Designing a minibinder against the LexA repressor

The target was LexA, the repressor of the bacterial SOS response, from the Bacteroidota/Chlorobiota group. Its site combined a short hydrophobic helix with neighbouring strands and polar loops, and the binder was a helical protein of 94 residues. All structures and outcomes here came from a structure prediction model, and real binding may differ.

Target sequence: MRPPLSPRQRQLLAFIERYIQERGFPPSYEEMRTALKVSSLNGIAEMIAALERKGYIRRQPGKSRAINLQQATTAPPDPLPPSRTCETLPILGAGTAENPLVALLRPRGLISVDSEFFALTGQAWVAALVPDDTMAQEGIRQGDVAIIEQNNQPNNGALVYGFAGEQPFLRRYVESGASFELQSSRRGIAPLRNDGKTPLAIIGIVRGILRRL

Starting binder: SSSSFEEIMDELEEILLEFLNEIKKNKNPGGMFEFFVRIRKFFMKYFNLEEETEENKELYEKIAELVEEFIEMIKKGNFSEEDLRKLIEKYRRQ

Backbone model:
């Protein structure tokens, strides 16, 4: 376990960490002095030397801005920072194009996924079982779990999940003039057309696939 | 706590009332998707899907039943603000 920091030394370390994170390079001694409101550069130099002796930073000889943050080399009992949050998503149940909300209210189950791995930011997310093999040529198979960013205005070419009448689909959204169709990756399977004959509701864009073997 | 329940019901009532008014004014099919998104966010705000307490499950089921009942009444085409208040009050008293 590294020797503990004084309150002022902790404050300096926190400033260095934040500065590097925001700027991509370490602060100068004058910037550190100003931020900590220390009267002299000697005060900062002493604190930097203390941080280095205690193993919190490393300096390259001969360079004034060459501070590198060091991780503890002996794994102390410090609680690990909370890992990235896992998000628990509902696995959509049965629904229809005319009442897709039921799929959310009566989920098949739950799945917890790493929010950073799937970039789950600022949007409403759900999961769903891939309903068939219409996208098998792209490696997506019935029974896979799709991770879905809710969106009903997808970009051309996006992989989307939704309902056609009473049946779920997972297909490629292809714009056609002022309308669209939902294409299979497999030859011989007709697209689902947005022509008013079958109600369509798009729930969102498929951003990831999970498969249990 | 009772104050937590009242906050949940107040926010739900606001969401449902806004959707009801939007349907009456615009009759907009896109409004259903926006409602879907708002309801999803509402449930995520107040229900921790990782918690599996029986109290959370029971409350979730009550709210889901309320929303399902609201949707069915909207489909019938004669649902008013008074009907919404009665529906909300029905579930507040439980």
């Amino acid at each position: 376990m590294r020797p503990p920091l004084s309150p002022r030394q902790r404050q300096l370390l926190a400033f260095i960490e934040r500065y590097i994170q925001e700027r991509g390079f370490p602060p100068s001694y004058e910037e550190m002095r100003t931020a900590l409101k220390v009267s002299s550069l000697n005060g900062i130099a002493e604190m930097i030397a203390a941080l280095e002796r205690k193993g919190y930073i490393r300096r390259q000889p001969g360079k004034s801005r060459a501070i590198n943050l060091q991780q503890a080399t002996t794994a102390p009992p410090d609680p690990l920072p909370p890992s990235r949050t896992c998000e628990t998503l509902p696995i959509l149940g049965a629904g229809t194009a005319e009442n897709p909300l039921v799929a959310l209210l009566r989920p098949r189950g739950l799945i917890s996924v790493d929010s950073e791995f799937f970039a789950l930011t600022g949007q409403a997310w759900v999961a769903a079982l891939v309903p068939d093999d219409t996208m098998a040529q792209e490696g997506i198979r019935q029974g896979d779990v799709a991770i879905i960013e809710q969106n009903n205005q997808p970009n051309n070419g996006a992989l989307v999940y939704g309902f056609a009448g009473e049946q779920p689909f997972l297909r490629r959204y292809v714009e056609s003039g002022a309308s669209f169709e939902l294409q299979s990756s497999r030859r011989g399977i007709a697209p689902l057309r947005n022509d008013g004959k079958t109600p369509l509701a798009i729930i969102g864009i498929v951003r990831g696939i999970l498969r249990r073997l | 706590s009772s104050s937590s329940f009242e906050e949940i019901m107040d926010e739900l009532e606001e969401i449902l009332l806004e959707f009801l008014n939007e349907i009456k004014k615009n009759k907009n099919p896109g409004g259903m998707f926006e409602f879907f998104v708002r309801i999803r966010k509402f449930f995520m705000k107040y229900f921790n899907l990782e918690e599996e307490t029986e109290e959370n499950k029971e409350l979730y089921e009550k709210i889901a039943e309320l929303v399902e009942e609201f949707i069915e009444m909207i489909k019938k085409g004669n649902f008013s603000e008074e009907d919404l208040r009665k529906l909300i009050e029905k579930y507040r008293r439980q």

At the start, the binder's second and third helices lay against target L101, L104 and L105. Binder F33 rested on target N151 and N152, and R40 hydrogen-bonded to the backbone of target W125. Binder E61 and E68 formed salt bridges with target R106, while the loop between the two helices reached target T88 and L110. Each step below edited the running best and was compared with it.

1. Applied together, R40→M, E50→D and E65→R were predicted to be neutral for binding. In the second helix, R40 had touched target L104 and hydrogen-bonded to the W125 backbone, whereas methionine lay against target P90. In the loop, the shorter aspartate lost the hydrogen bond from E50 to target T88. Position 65, in the third helix, only grazed target R106 with either charge. New contacts from binder M32 and M44 may have offset the losses. The starting design remained the running best.

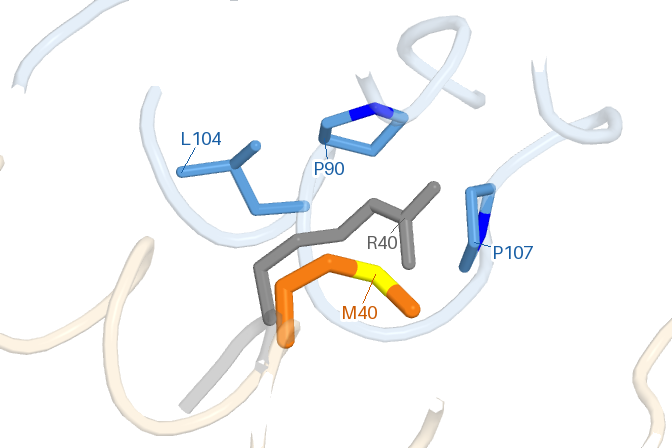
R40→M near target P90, L104 and P107, with the old binder laid onto the new pose, the old side chain gray, the new one orange and target residues blue. These views use one predicted model apiece and draw its polar contacts as dashes; the discussion ignores those that don't recur across predictions.

2. With G30→Q and I71→M, the binder was expected to bind the target far more readily. G30, in the second helix, had made no lasting contact, but glutamine could reach the target's polar loop and hydrogen-bond to N152. In the third helix, methionine sat against target L101, as isoleucine had. Binder E34 and V37 also picked up contacts with target G24, F25 and R65. The new hydrogen bond was an appealing explanation, but neither edit was tested alone. Both were carried forward.

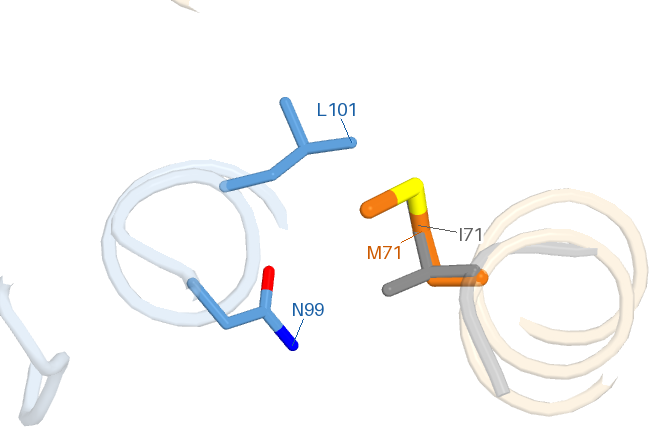
I71→M beside target N99 and L101, with the old binder laid onto the new pose.

3. The complex bearing Q30→M, V37→L and V67→F was likely far looser than with the running best. The model could not place this binder reliably, so only the old contacts offered clues. Methionine could not replace the hydrogen bond from Q30 to target N152. V37 had fitted against target G24, F25 and Q150, and V67 against L101 and L105, so larger side chains may have crowded either spot. The edits were dropped.

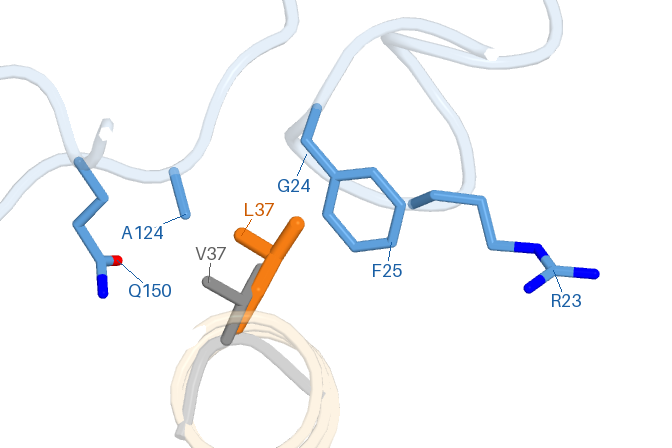
V37→L near target G24, F25 and Q150, with the variant laid onto the earlier design's pose.

4. Per the model, K75→N probably left affinity about where it was. This lysine, near the end of the third helix, had no persistent partner, and asparagine only brushed target N99. Trading one exposed polar residue for another at the rim seemed to matter little, and the edit was not kept.

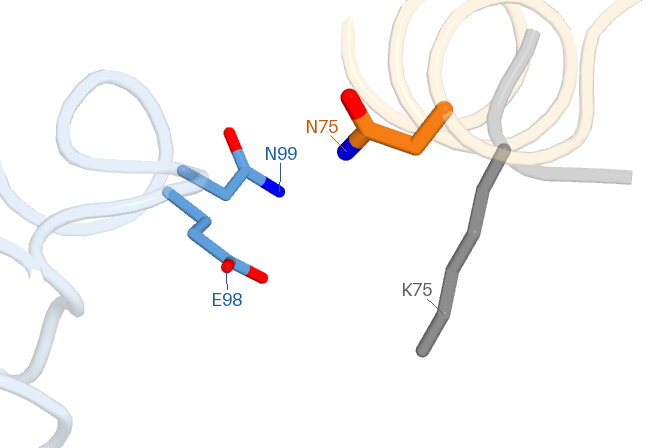
K75→N beside target E98 and N99.

5. The combination of F33→S, R40→V and E61→T was predicted to be severely detrimental to binding. F33 had spread across target Q150, N151 and N152, whereas serine scarcely reached N152. Valine at 40 made nonpolar contacts but gave up the hydrogen bond to the target W125 backbone, and threonine at 61 lost the salt bridge to target R106. The binder shifted, and Q30 let go of target N152. With several anchors removed at once, the loss could not be assigned to one edit. None was retained.

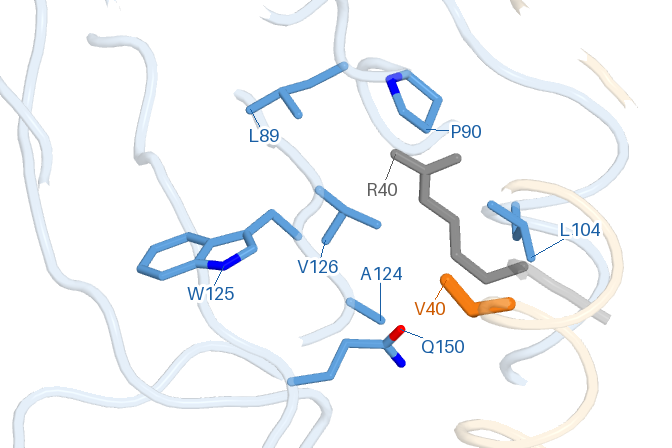
R40→V among target L104, A124, W125 and Q150.

6. Given F36→V, the binder was expected to bind much as before. The phenylalanine, in the second helix, had touched target P100, L101, L104, Q150 and I203, and valine kept only L101. The contacts did not explain why so much could be lost at no apparent cost; evidently a well-surrounded residue need not be essential. The running best kept F36.

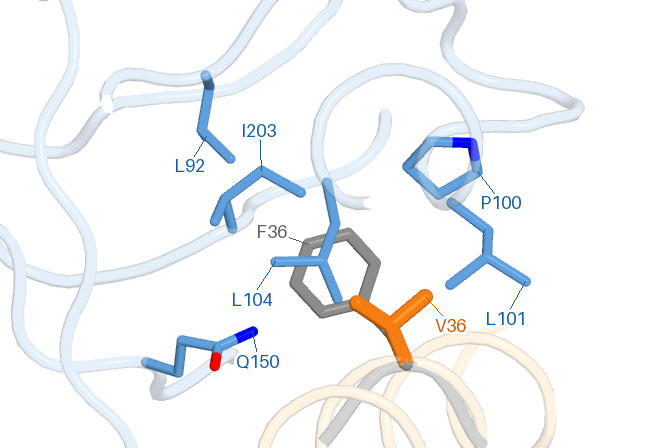
F36→V facing target P100, L101, L104 and I203.

7. With R40→F, V67→S and K75→N, the modelled complex was likely much looser. No trustworthy pose emerged. Phenylalanine could not offer the hydrogen bond that arginine had made to the target W125 backbone, and serine put a small polar group where V67 had met target L101 and L105. K75→N had been harmless alone, which cast suspicion on the other two edits without separating them. All were discarded.

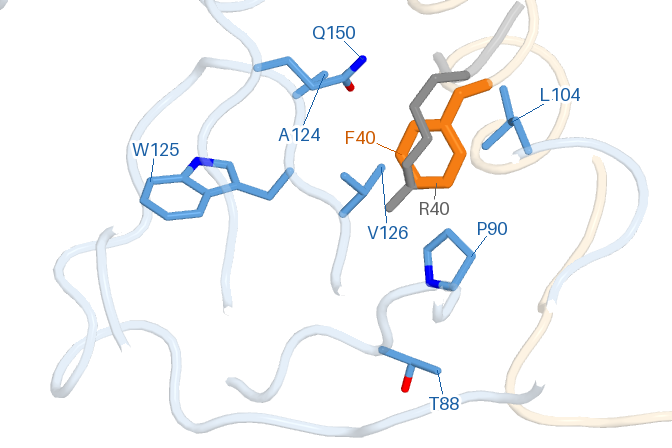
R40→F near target P90, L104 and W125, with the variant laid onto the earlier design's pose.

8. According to the model, F33→H, F36→Y and K41→L together made little difference to affinity. Histidine preserved the contacts of F33 with target Q150, N151 and N152 and added a hydrogen bond to the N151 backbone, suggesting that a polar ring could also suit this loop. Tyrosine at 36 kept only target P100 and L101. Further along the second helix, leucine lost the hydrogen bond from K41 to the target Q21 backbone and merely skimmed the surface. The running best was unchanged.

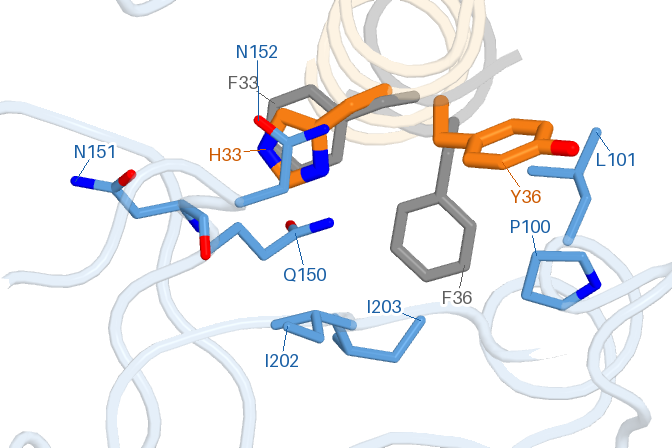
F33→H and F36→Y beside target P100, L101, Q150, N151 and N152.

9. Applied to this binder, F33→N, K41→H and E68→D were predicted to be strongly detrimental. Asparagine at 33 reached only target N152, and the hydrogen bond from binder Q30 to that residue disappeared. Histidine at 41 lost the lysine's hold on target Q21 through G24. In the third helix, aspartate at 68 kept the salt bridge to target R106 but no longer touched L105. Since step 8 had tolerated losing K41, the missing ring at 33 seemed a likelier cause, though this was not isolated. The edits were set aside.

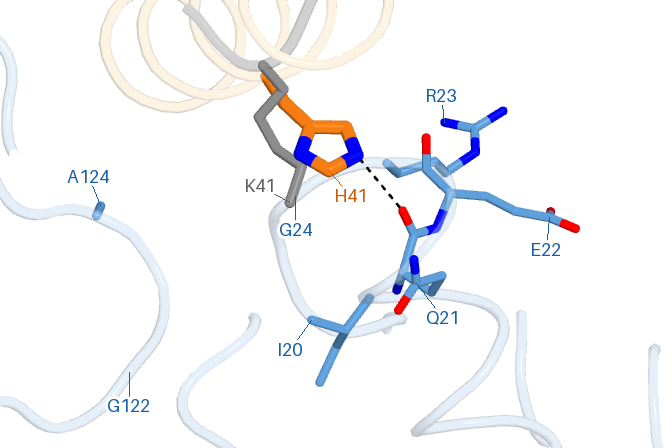
K41→H near target Q21, E22, R23 and G24.

10. Carrying R40→V alone, the binder was expected to bind less readily. Valine touched target L104, A124 and V126, but lost the arginine's contact with P90 and its hydrogen bond to the W125 backbone. A short, branched side chain was probably unable to span this stretch of the target. The loss was milder than in step 5, implying that the other edits there had also contributed. R40 stayed.

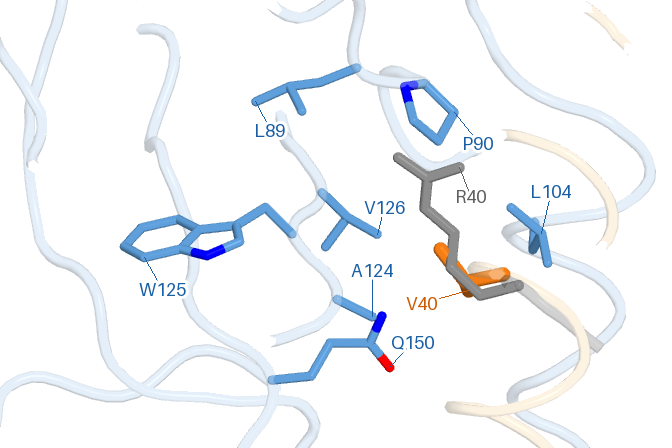
R40→V among target P90, L104, A124, W125 and V126.

11. The complex with M44→K was likely tighter than with the running best. Methionine, late in the second helix, had made only glancing contact with target E87. Lysine had similar reach but ended in a positive charge, and it formed a salt bridge with that glutamate. Because the edit came alone, the gain could be credited to it, most plausibly through this charge pairing. K44 was carried forward.

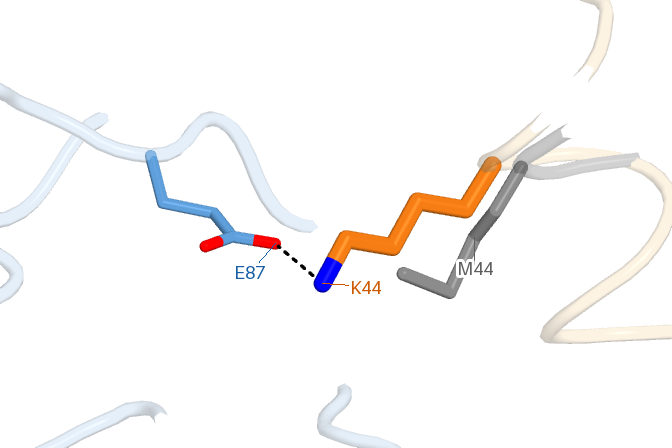
M44→K beside target E87.

12. Per the model, F33→E, F35→M and Y60→L probably lowered affinity sharply. Glutamate at 33 touched only target N152, and binder Q30 again lost its hydrogen bond there. Methionine at 35 retained the contact with target L101. In the third helix, Y60 had hydrogen-bonded to the backbone of target L105, whereas leucine, shorter and without a hydroxyl, made no lasting contact. Losing either the ring at 33 or the tyrosine could have been responsible. The edits were not kept.

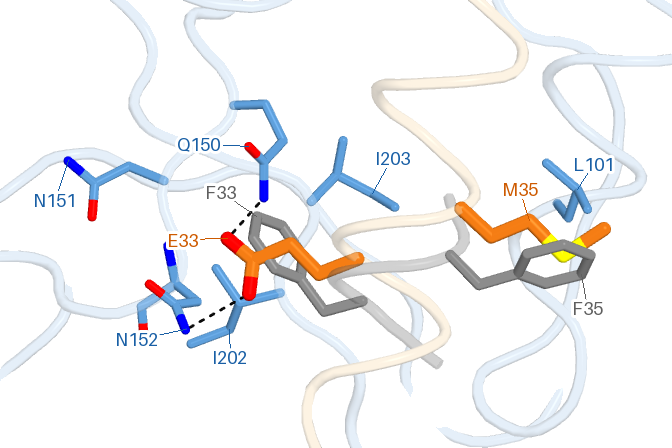
F33→E and F35→M near target L101, Q150, N151 and N152.

13. Together, E34→H, K44→R and E68→A were predicted to be detrimental to binding. Histidine at 34 lost the glutamate's contact with target F25 and its salt bridge to target R65, although those had also vanished in step 6 without penalty. Arginine at 44 maintained the bridge to target E87. Alanine at 68 gave up target R106 and hardly reached L105, and the nearby bonds from binder Y60 and E61 disappeared too. This pointed tentatively to a weakened grip by the third helix. The running best stood.

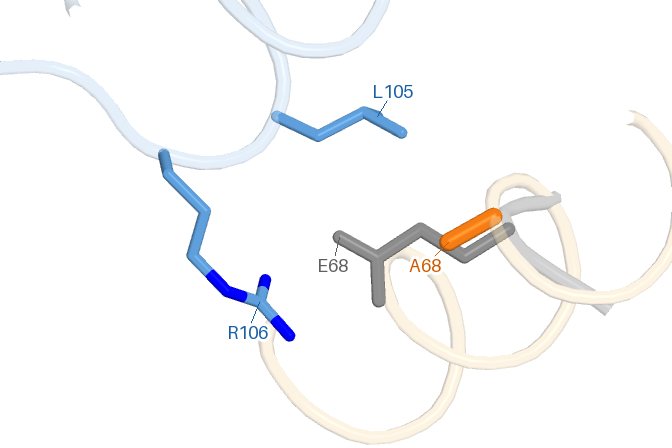
E68→A beside target L105 and R106.

14. With R40→F, E68→I and K75→N, the binder was expected to bind more readily. Phenylalanine gave up the hydrogen bond to target W125 but lay across P90, A124 and V126, a mostly nonpolar surface suited to a broad ring. Isoleucine at 68 exchanged a salt bridge for packing against target V102 and R106. N75 now hydrogen-bonded to the target E98 backbone, and binder Q30 gained a bond to target Q153. No single edit could take the credit, and all three were carried forward. R40→F and K75→N had also appeared in step 7, making V67→S the leading suspect there, although positions 44 and 68 differed as well.

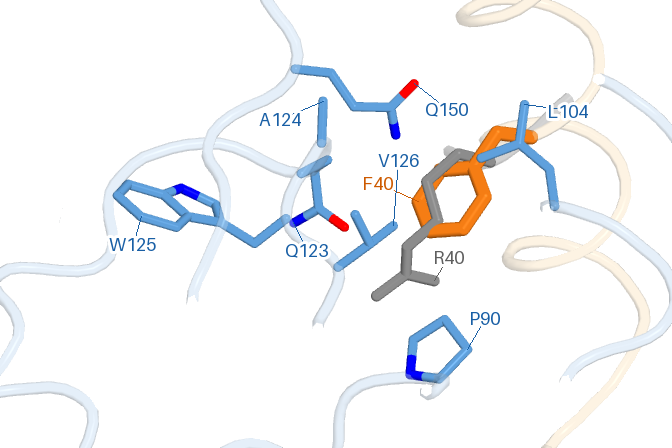
R40→F among target P90, A124, W125 and V126.

15. The complex bearing E65→D was likely about as tight as with the running best. Glutamate had only skirted target R106, and aspartate formed a salt bridge with it. However, binder E61 lost its own bridge to that arginine, so the target residue seemed simply to have changed partners. The edit was not retained.

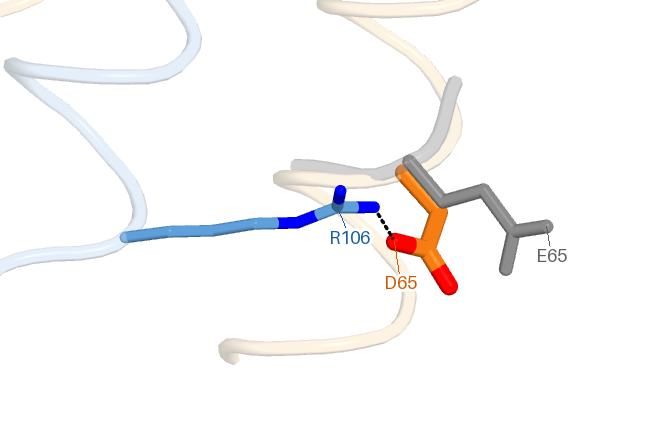
E65→D beside target R106.

16. In the model, I39→V probably did not alter affinity. Both side chains, in the second helix, nestled against target L101 and L105, so valine apparently covered the leucines well enough with one carbon fewer. Binder K44 lost a hydrogen bond to target Q123 without evident cost. The running best kept I39.

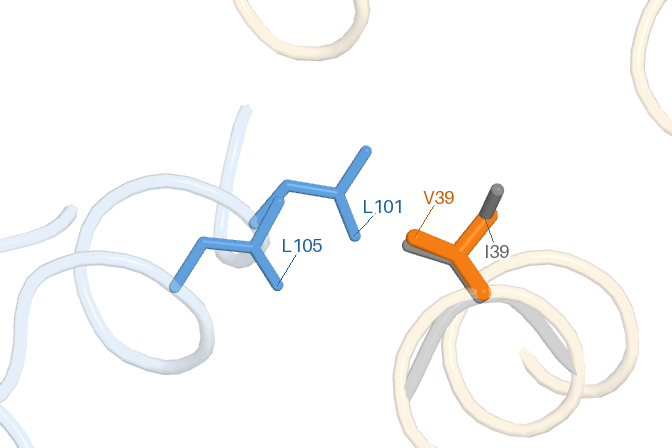
I39→V against target L101 and L105, with the old binder laid onto the new pose.

The best design overall came from step 14 and carried G30→Q, R40→F, M44→K, E68→I, I71→M and K75→N. Its interface was modelled with confidence, and it was predicted to bind far better than the starting design.

Final binder: SSSSFEEIMDELEEILLEFLNEIKKNKNPQGMFEFFVRIFKFFKKYFNLEEETEENKELYEKIAELVIEFMEMINKGNFSEEDLRKLIEKYRRQ

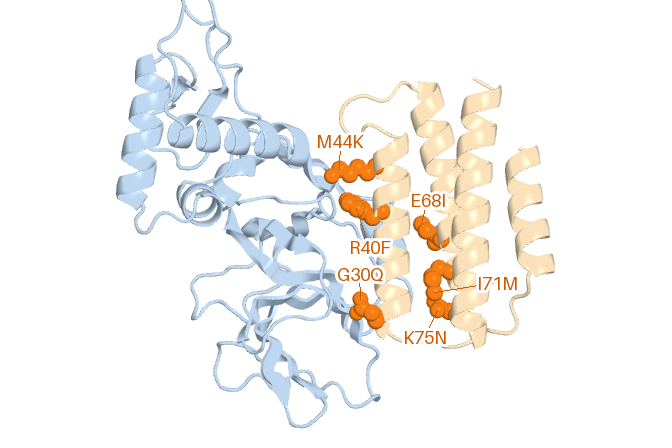
The whole final complex, with the target pale blue, the binder pale orange and the side chains that differ from the start shown as orange spheres.

The predictions favored a hydrophobic face over target L101, V102 and L105, supplied by binder F36, I39, F43, V67, I68 and M71. Valine was tolerated at 36 or 39, whereas both designs that replaced V67, with a bulky or a polar residue, fared very poorly. They also favored a ring at 33, phenylalanine or histidine, over target Q150 through N152. Serine, asparagine and glutamate there appeared only in much weaker designs, though always alongside other edits. Position 40 suited a long or broad side chain that reached target P90, and valine there was unfavorable.

Around that core, the predictions favored polar residues with definite partners: glutamine at 30 for target N152 and Q153, tyrosine at 60 for the L105 backbone, an acid near target R106 and, best supported because it was tested alone, lysine at 44 for target E87. They gave no encouragement to shortening position 68 to alanine or aspartate, or to adding a second acid that only competed for R106.